# Side-chain replacements in a nanobody designed against ribosomal protein bS16

Target, bacterial small ribosomal subunit protein bS16: MIAIRLSRFGRKNAPFYRIIAVDSTKRQGGTFLEILGTWNPIKKELKIKNEELKIWVGKGAQISAAVKKLLKK

Starting nanobody, numbered sequentially along the chain: ELQLVESGGGLVQAGGSLTVSCAASGRTSSIYAMGWSRQAPGKERELVAGINEYGSTRYADTVKGRFTISRDNAKNTLYLQMNSLKPEDTAMYYCAALTRLNKDIDRDYWGQGTQVTVSG

The two are predicted to dock like this:
């Protein structure tokens, strides 16, 4: 099962996120597939590769609740 | 924090072999997946190979059959054995690790990269 998830990076006091595709065939574990974008919560900047996201969703990828909230904003 | 340091890059002739390594230090017990990506000049970073905590592997089509990813859990070290190298394999090779912060959010870590140059 492929999931579209947030992944945090950056410093403890300056969080920054990547939006990633992960292939998980089990409840735990997975392989890193692709970086789809970034979210900067301080500057409120969302950058996303919309065409790549559509491709993954068309293949059955499940968008996580956290990413869904960002896309609704 | 978790740190990743790549090493082993260099200049190699086409048809040759090279192994790159990624040493993980710090909070390594939470890693559930690791992998290698590469970026050639003027191109986007692309996944090369991945390995999860159960040993399952995945490879990009462009390297399948030539590259082998492996992990030594005792040394917290990730390897990429690259055989039958082509000039097209020239790139900066980056190690990545994924940890799970909670059910909805991961954290990713990346190294500084190690340059692989294939001549010929």

All structures and outcomes described here were computational predictions, and none came from an experiment.

## The CDR loops and the target's strands

The first trial put tyrosine in place of Leu98 and leucine in place of Asp106, both in the binder's CDR3. Leu98 had rested against target Ile20 and Phe32, while Asp106 had formed a salt bridge with target Arg5 and backbone hydrogen bonds with target Leu6 and Arg8. The pair was predicted to be deleterious, and the starting design remained the reference. The variant could not be placed reliably on the target. Crowding at position 98 and loss of the salt bridge were both plausible causes.

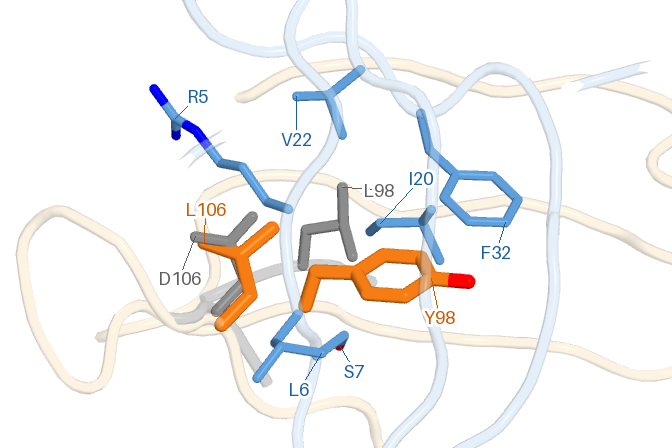
Leucine in place of Asp106 and tyrosine in place of Leu98, with old side chains gray, new ones orange and target residues, including Arg5, Ile20 and Phe32, blue. Each close-up shows one of several predicted models, with close polar atoms joined by dashes; the text follows the consensus of the predictions, so the two can differ.

Trial 2 combined serine in place of Ala33 in CDR1 with arginine in place of Glu53 in CDR2. Ala33 had grazed target Gly30 and Thr31, and Glu53 had made no lasting contact. This combination was predicted to be beneficial and became the reference. Ser33 additionally brushed target Phe32, and Arg53 just reached target Gln28. Nearby, binder Tyr54 and Arg58 gained packing against target Lys26 and Thr31, respectively. CDR2 may have settled closer, although neither replacement could be credited alone.

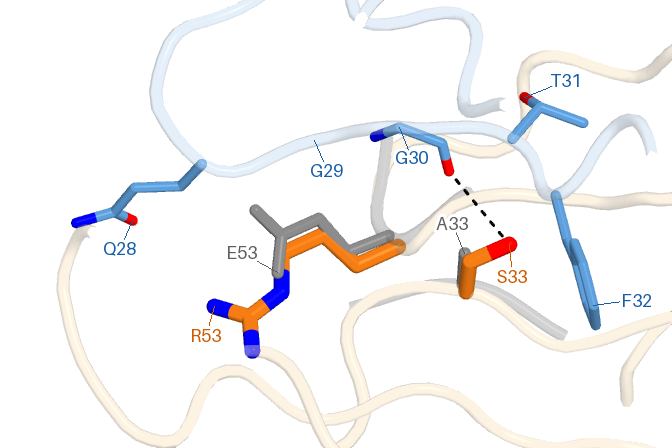
Serine in place of Ala33 and arginine in place of Glu53, with target Gln28 through Phe32.

In trial 3, tryptophan stood in place of Arg100, a CDR3 residue that had lain near the similarly charged target Arg5. The effect was predicted to be strongly deleterious. No dependable binding arrangement emerged, so the cause was uncertain, but a rigid, bulky ring may have fitted poorly where a flexible side chain had been.

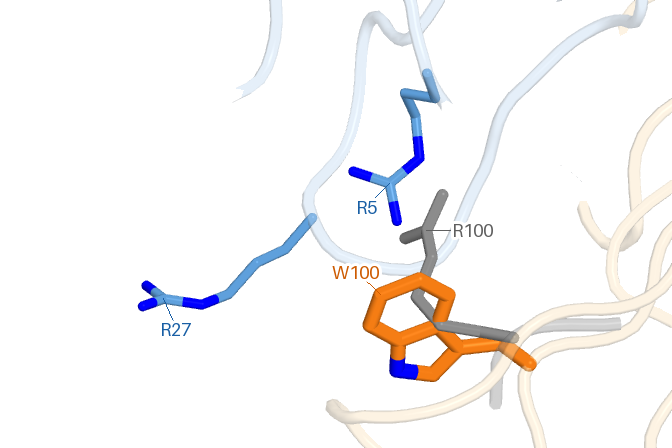
Tryptophan in place of Arg100, overlaid on the reference pose, with target Arg5 and Arg27.

Trial 4 tested asparagine in place of Asp106, the CDR3 partner of target Arg5. It was predicted to be deleterious and was not kept. Asn106 retained the backbone bonds to target Leu6 and Arg8 but lost the salt bridge. Binder Lys103 also lost its bond to target Arg5, and binder Leu98 and Trp110 lost packing against target Phe32 and Ile35, respectively. Because asparagine closely matches aspartate in size, the negative charge was probably what mattered.

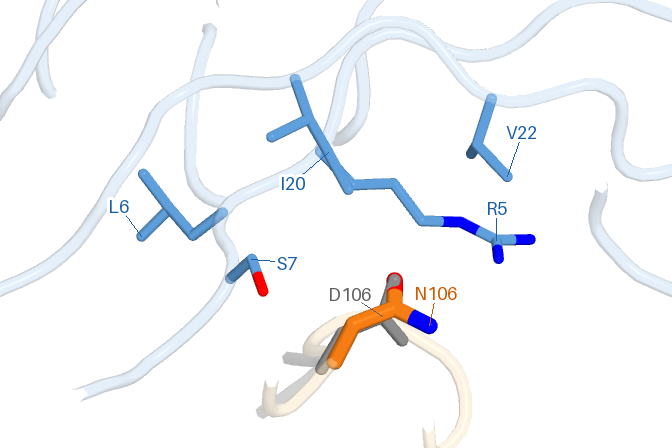
Asparagine in place of Asp106, with target Arg5, Leu6 and Ser7.

Trial 5 put glutamate in place of both Arg107 and Asp108 in CDR3. Arg107 had bonded to the backbone of target Gly10 while lying near target Arg8, and Asp108 had engaged target Ser7, Arg8 and Arg18. Together the replacements were predicted to be neutral, leaving the reference unchanged. Glu107 exchanged the Gly10 bond for a salt bridge with target Arg8, and Glu108 kept the bridge to target Arg18 while adding contact with target Phe9. Binder Trp110 lost its packing against target Ile35, so gains and losses may have cancelled.

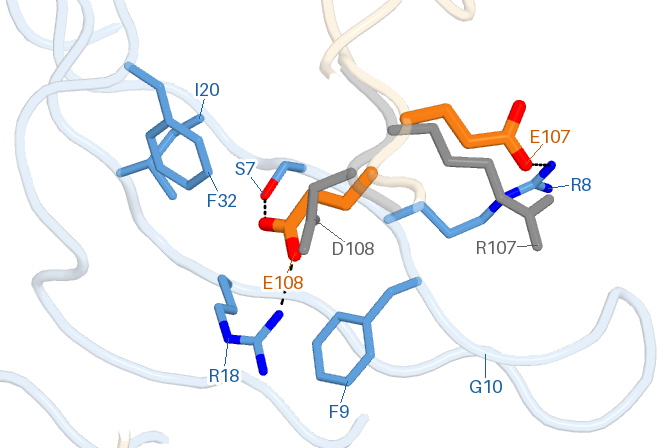
Glutamate in place of Arg107 and Asp108, with target Ser7 through Gly10 and Arg18.

Tryptophan in place of Ser33 and tyrosine in place of CDR2 Gly50 made up trial 6. Both small binder residues had lightly touched target Thr31, with Ser33 also near target Gly30 and Phe32. The pair was predicted to be deleterious. The complex was too uncertain to interpret, although there may have been too little room for two aromatic rings.

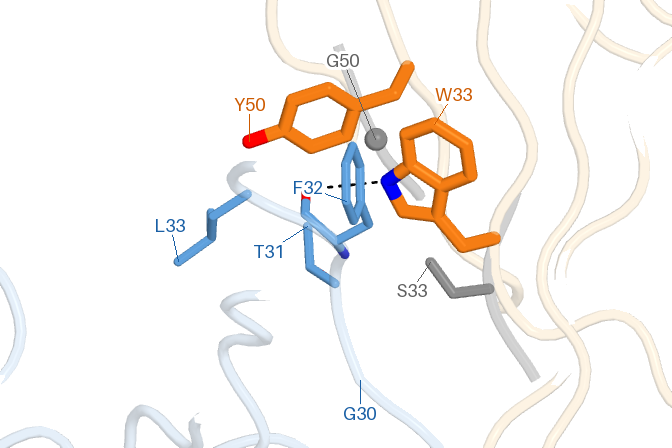
Tryptophan in place of Ser33 and tyrosine in place of Gly50, with target Gly30 through Leu33.

## Nonpolar contacts of CDR3 and the edge of CDR2

Trial 7 introduced leucine in place of Ile105, a CDR3 residue that had leaned on target Leu6. Predicted to be strongly beneficial, it was carried into the reference. Leu105 contacted target Ser7 and Tyr17 as well as Leu6. Binder Ser33 gained packing against target Thr31 and binder Asn102 a backbone hydrogen bond to target Arg5, while binder Tyr54 left target Lys26. Moving the side-chain branch farther from the backbone probably gave a better fit against these strands at the same size.

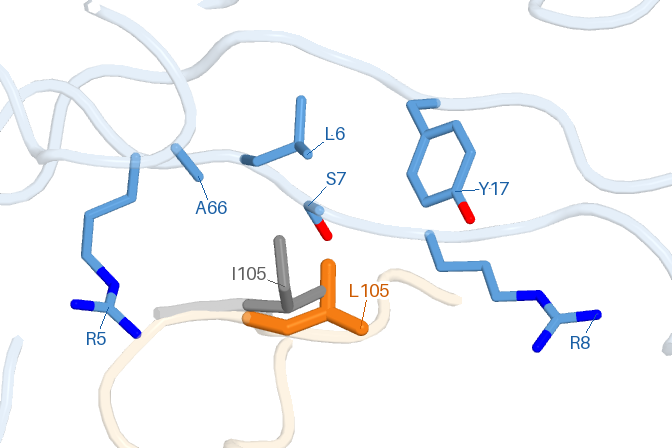
Leucine in place of Ile105, with target Leu6, Ser7, Tyr17 and Ala66.

Trial 8 paired phenylalanine in place of CDR1 Tyr32, which had contacted target Gly30, with lysine in place of Leu98, which had covered target Ile20 and Phe32. The result was predicted to be strongly deleterious, and no well-defined complex formed. Burying a charge against the nonpolar patch was a likely cause, though loss of the tyrosine hydroxyl could have contributed.

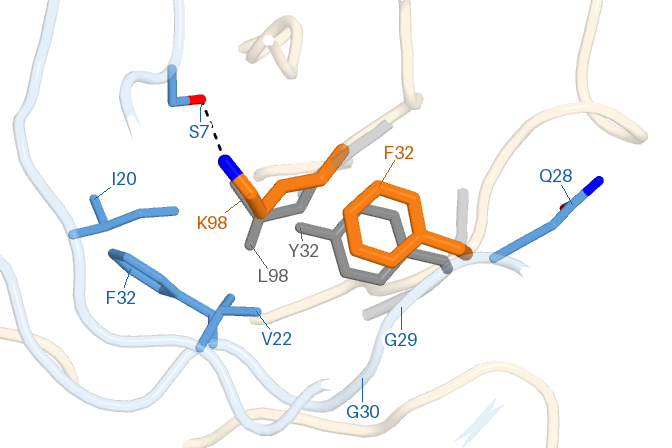
Lysine in place of Leu98 and phenylalanine in place of Tyr32, with target Ile20, Gly29, Gly30 and Phe32.

In trial 9, alanine was put in place of Thr57, a CDR2 residue without a consistent target contact. The replacement was predicted to be beneficial and joined the reference. Ala57 likewise had no regular partner, and binder Asn52 lost a hydrogen bond to target Thr31. The contacts did not explain the improvement.

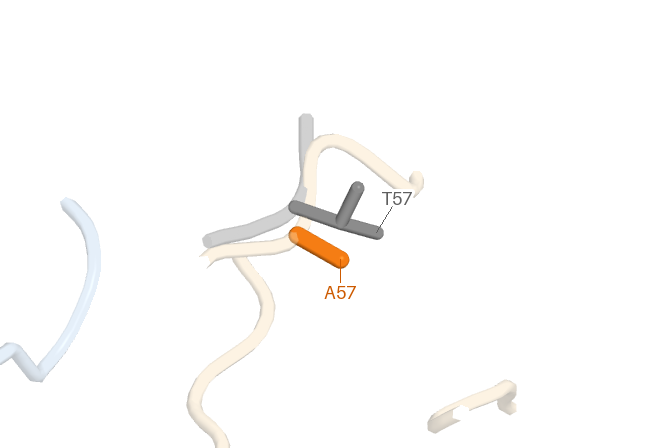
Alanine in place of Thr57, with no target residue close enough to be drawn.

Trial 10 placed arginine in place of Leu98 and proline in place of Arg107. The leucine had lain on target Ile20 and Phe32, and the original arginine had bonded to the backbone of target Gly10. These CDR3 replacements were predicted to be strongly deleterious. The binder's position became uncertain, perhaps because a charge met the nonpolar patch or because proline distorted the segment paired with the target's strand.

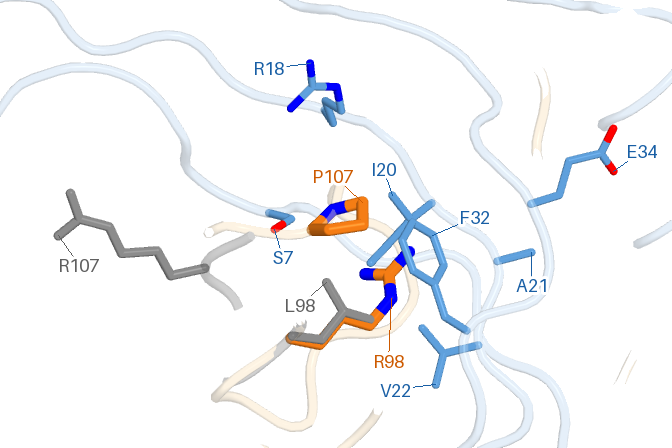
Arginine in place of Leu98 and proline in place of Arg107, overlaid on the reference pose, with target Ser7, Arg18, Ile20 and Phe32.

## The surface around target Thr31 and Phe32

Trial 11 restored alanine in place of Ser33. By then this CDR1 serine both packed against target Thr31 and formed a hydrogen bond with the backbone of target Phe32. The reversal was predicted to be strongly deleterious, so serine stayed. Ala33 made only glancing contacts with target Gly30 through Phe32. Since only a hydroxyl had been removed, its hydrogen bond was probably important in this reference.

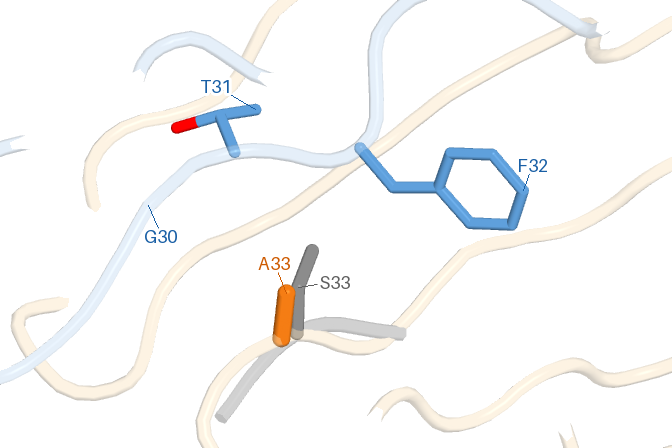
Alanine in place of Ser33, with target Gly30, Thr31 and Phe32.

Trial 12 combined glutamine in place of CDR2 Asn52, which had touched target Thr31, with serine in place of Leu98, the partner of target Ile20 and Phe32. A strongly deleterious effect was predicted. No trustworthy contacts could be assigned. Small, polar serine may have left the nonpolar patch poorly covered, but the longer glutamine could also have interfered.

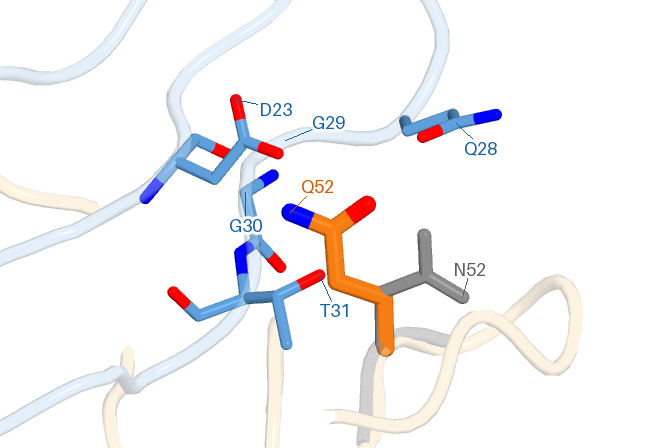
Glutamine in place of Asn52, overlaid on the reference pose, with target Asp23 and Gln28 through Thr31.

In trial 13, CDR3 received tyrosine in place of Ala96 and glutamate in place of Arg100. The old residues had contacted target Phe32 and Arg5, respectively. This pair was predicted to be deleterious. Tyr96 still met target Phe32, but Glu100 only skimmed target Arg5 and formed no salt bridge. Binder Ser33 lost its packing and hydrogen bond, and framework Arg45 lost contact with target Ile35. The larger ring may have displaced its neighbours, although its effect was not separated from the charge reversal.

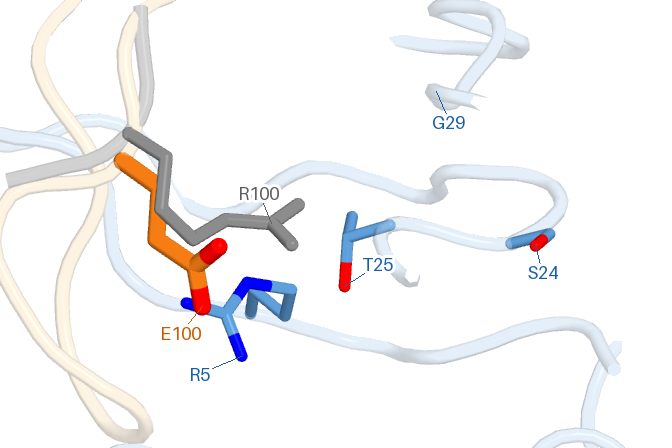
Glutamate in place of Arg100, with target Arg5, Ser24, Thr25 and Gly29.

## The target's glycine loop and basic strands

Trial 14 examined leucine in place of Tyr32, the CDR1 residue that had rested on target Gly29 and Gly30. The change was predicted to be deleterious. Leu32 scarcely reached this loop. Binder Ser33 exchanged its contacts with target Thr31 and Phe32 for a bond to the backbone of target Gly30, and binder Leu98 gained contact with target Val22. A flat ring probably covered the exposed glycine backbone better than a branched chain did.

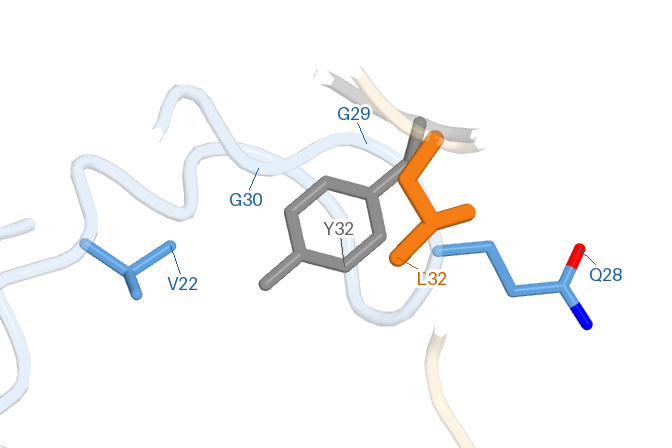
Leucine in place of Tyr32, with target Val22, Gln28, Gly29 and Gly30.

Trial 15 put lysine in place of Tyr32 and glutamate in place of Ser33, which together had spanned target Gly29 through Phe32. The combination was predicted to be strongly deleterious, and the variant found no clear position. Two long, charged side chains probably could not reproduce the close fit of a ring and a small hydroxyl.

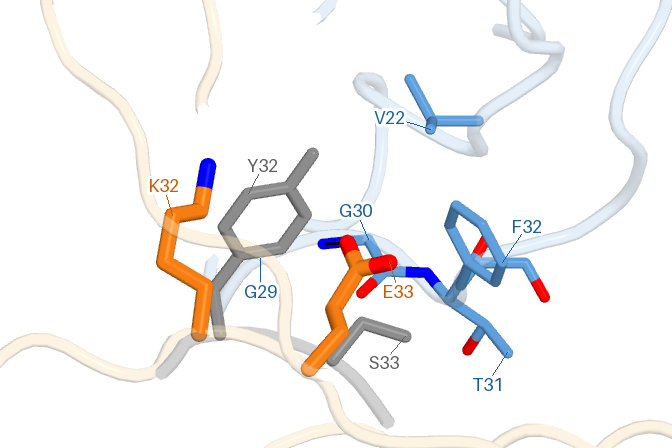
Lysine in place of Tyr32 and glutamate in place of Ser33, with target Gly29 through Phe32.

Serine in place of CDR3 Asp108 was tested in trial 16. The aspartate had formed hydrogen bonds with target Ser7 and Arg8 and a salt bridge with target Arg18. The replacement was predicted to be neutral and was not adopted. Ser108 lost the salt bridge but kept one bond to target Ser7 and the backbone pairing with target Arg8. Framework Arg45 gained contact with target Arg18, while binder Leu105 lost contact with target Ser7. Hydrogen bonding therefore seemed more important than charge at this position.

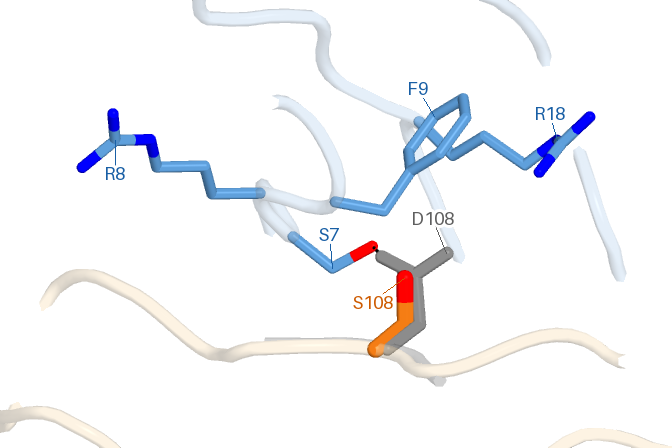
Serine in place of Asp108, with target Ser7, Arg8, Phe9 and Arg18.

## The whole interface

The best design was the reference established in trial 9, which was predicted to be far better than the start. It carried serine in place of Ala33, arginine in place of Glu53, alanine in place of Thr57 and leucine in place of Ile105. Its interface was modelled with moderate confidence.

Final nanobody: ELQLVESGGGLVQAGGSLTVSCAASGRTSSIYSMGWSRQAPGKERELVAGINRYGSARYADTVKGRFTISRDNAKNTLYLQMNSLKPEDTAMYYCAALTRLNKDLDRDYWGQGTQVTVSG

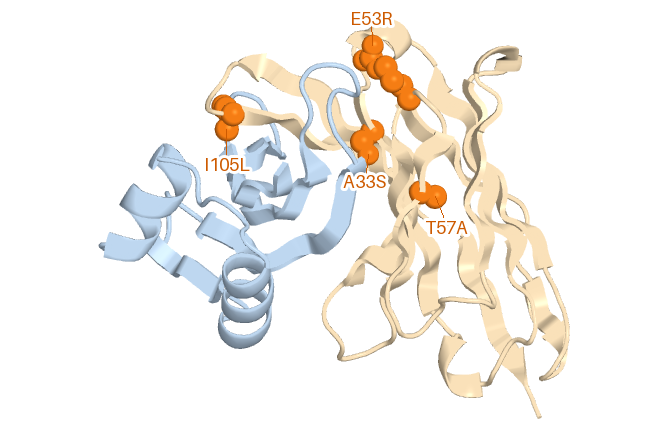
The final complex, with the target pale blue, the binder pale orange and side chains that differ from the start as orange spheres.

The predictions favored a CDR3 whose backbone paired with target Leu6 and Arg8, with leucine at binder position 105 reaching target Tyr17 and aspartate at 106 meeting target Arg5. Binder position 108 was more tolerant, accepting serine with hydrogen bonding partly preserved. In CDR1, they favored tyrosine at 32 over the target's glycine loop and serine at 33 against the backbone of target Phe32. Alanine at binder position 57 helped for no evident reason, and arginine at 53 was never tested alone.

The predictions also favored keeping binder Leu98 on target Ile20 and Phe32, although every aromatic, charged or polar alternative came with a second replacement. They disfavored neutralizing binder Asp106, the bulky pair at 33 and 50, and the charged pair at 32 and 33. Removing like-charge neighbours was not enough to improve the design, since no variant that replaced binder Arg100 or Arg107 was predicted to be beneficial.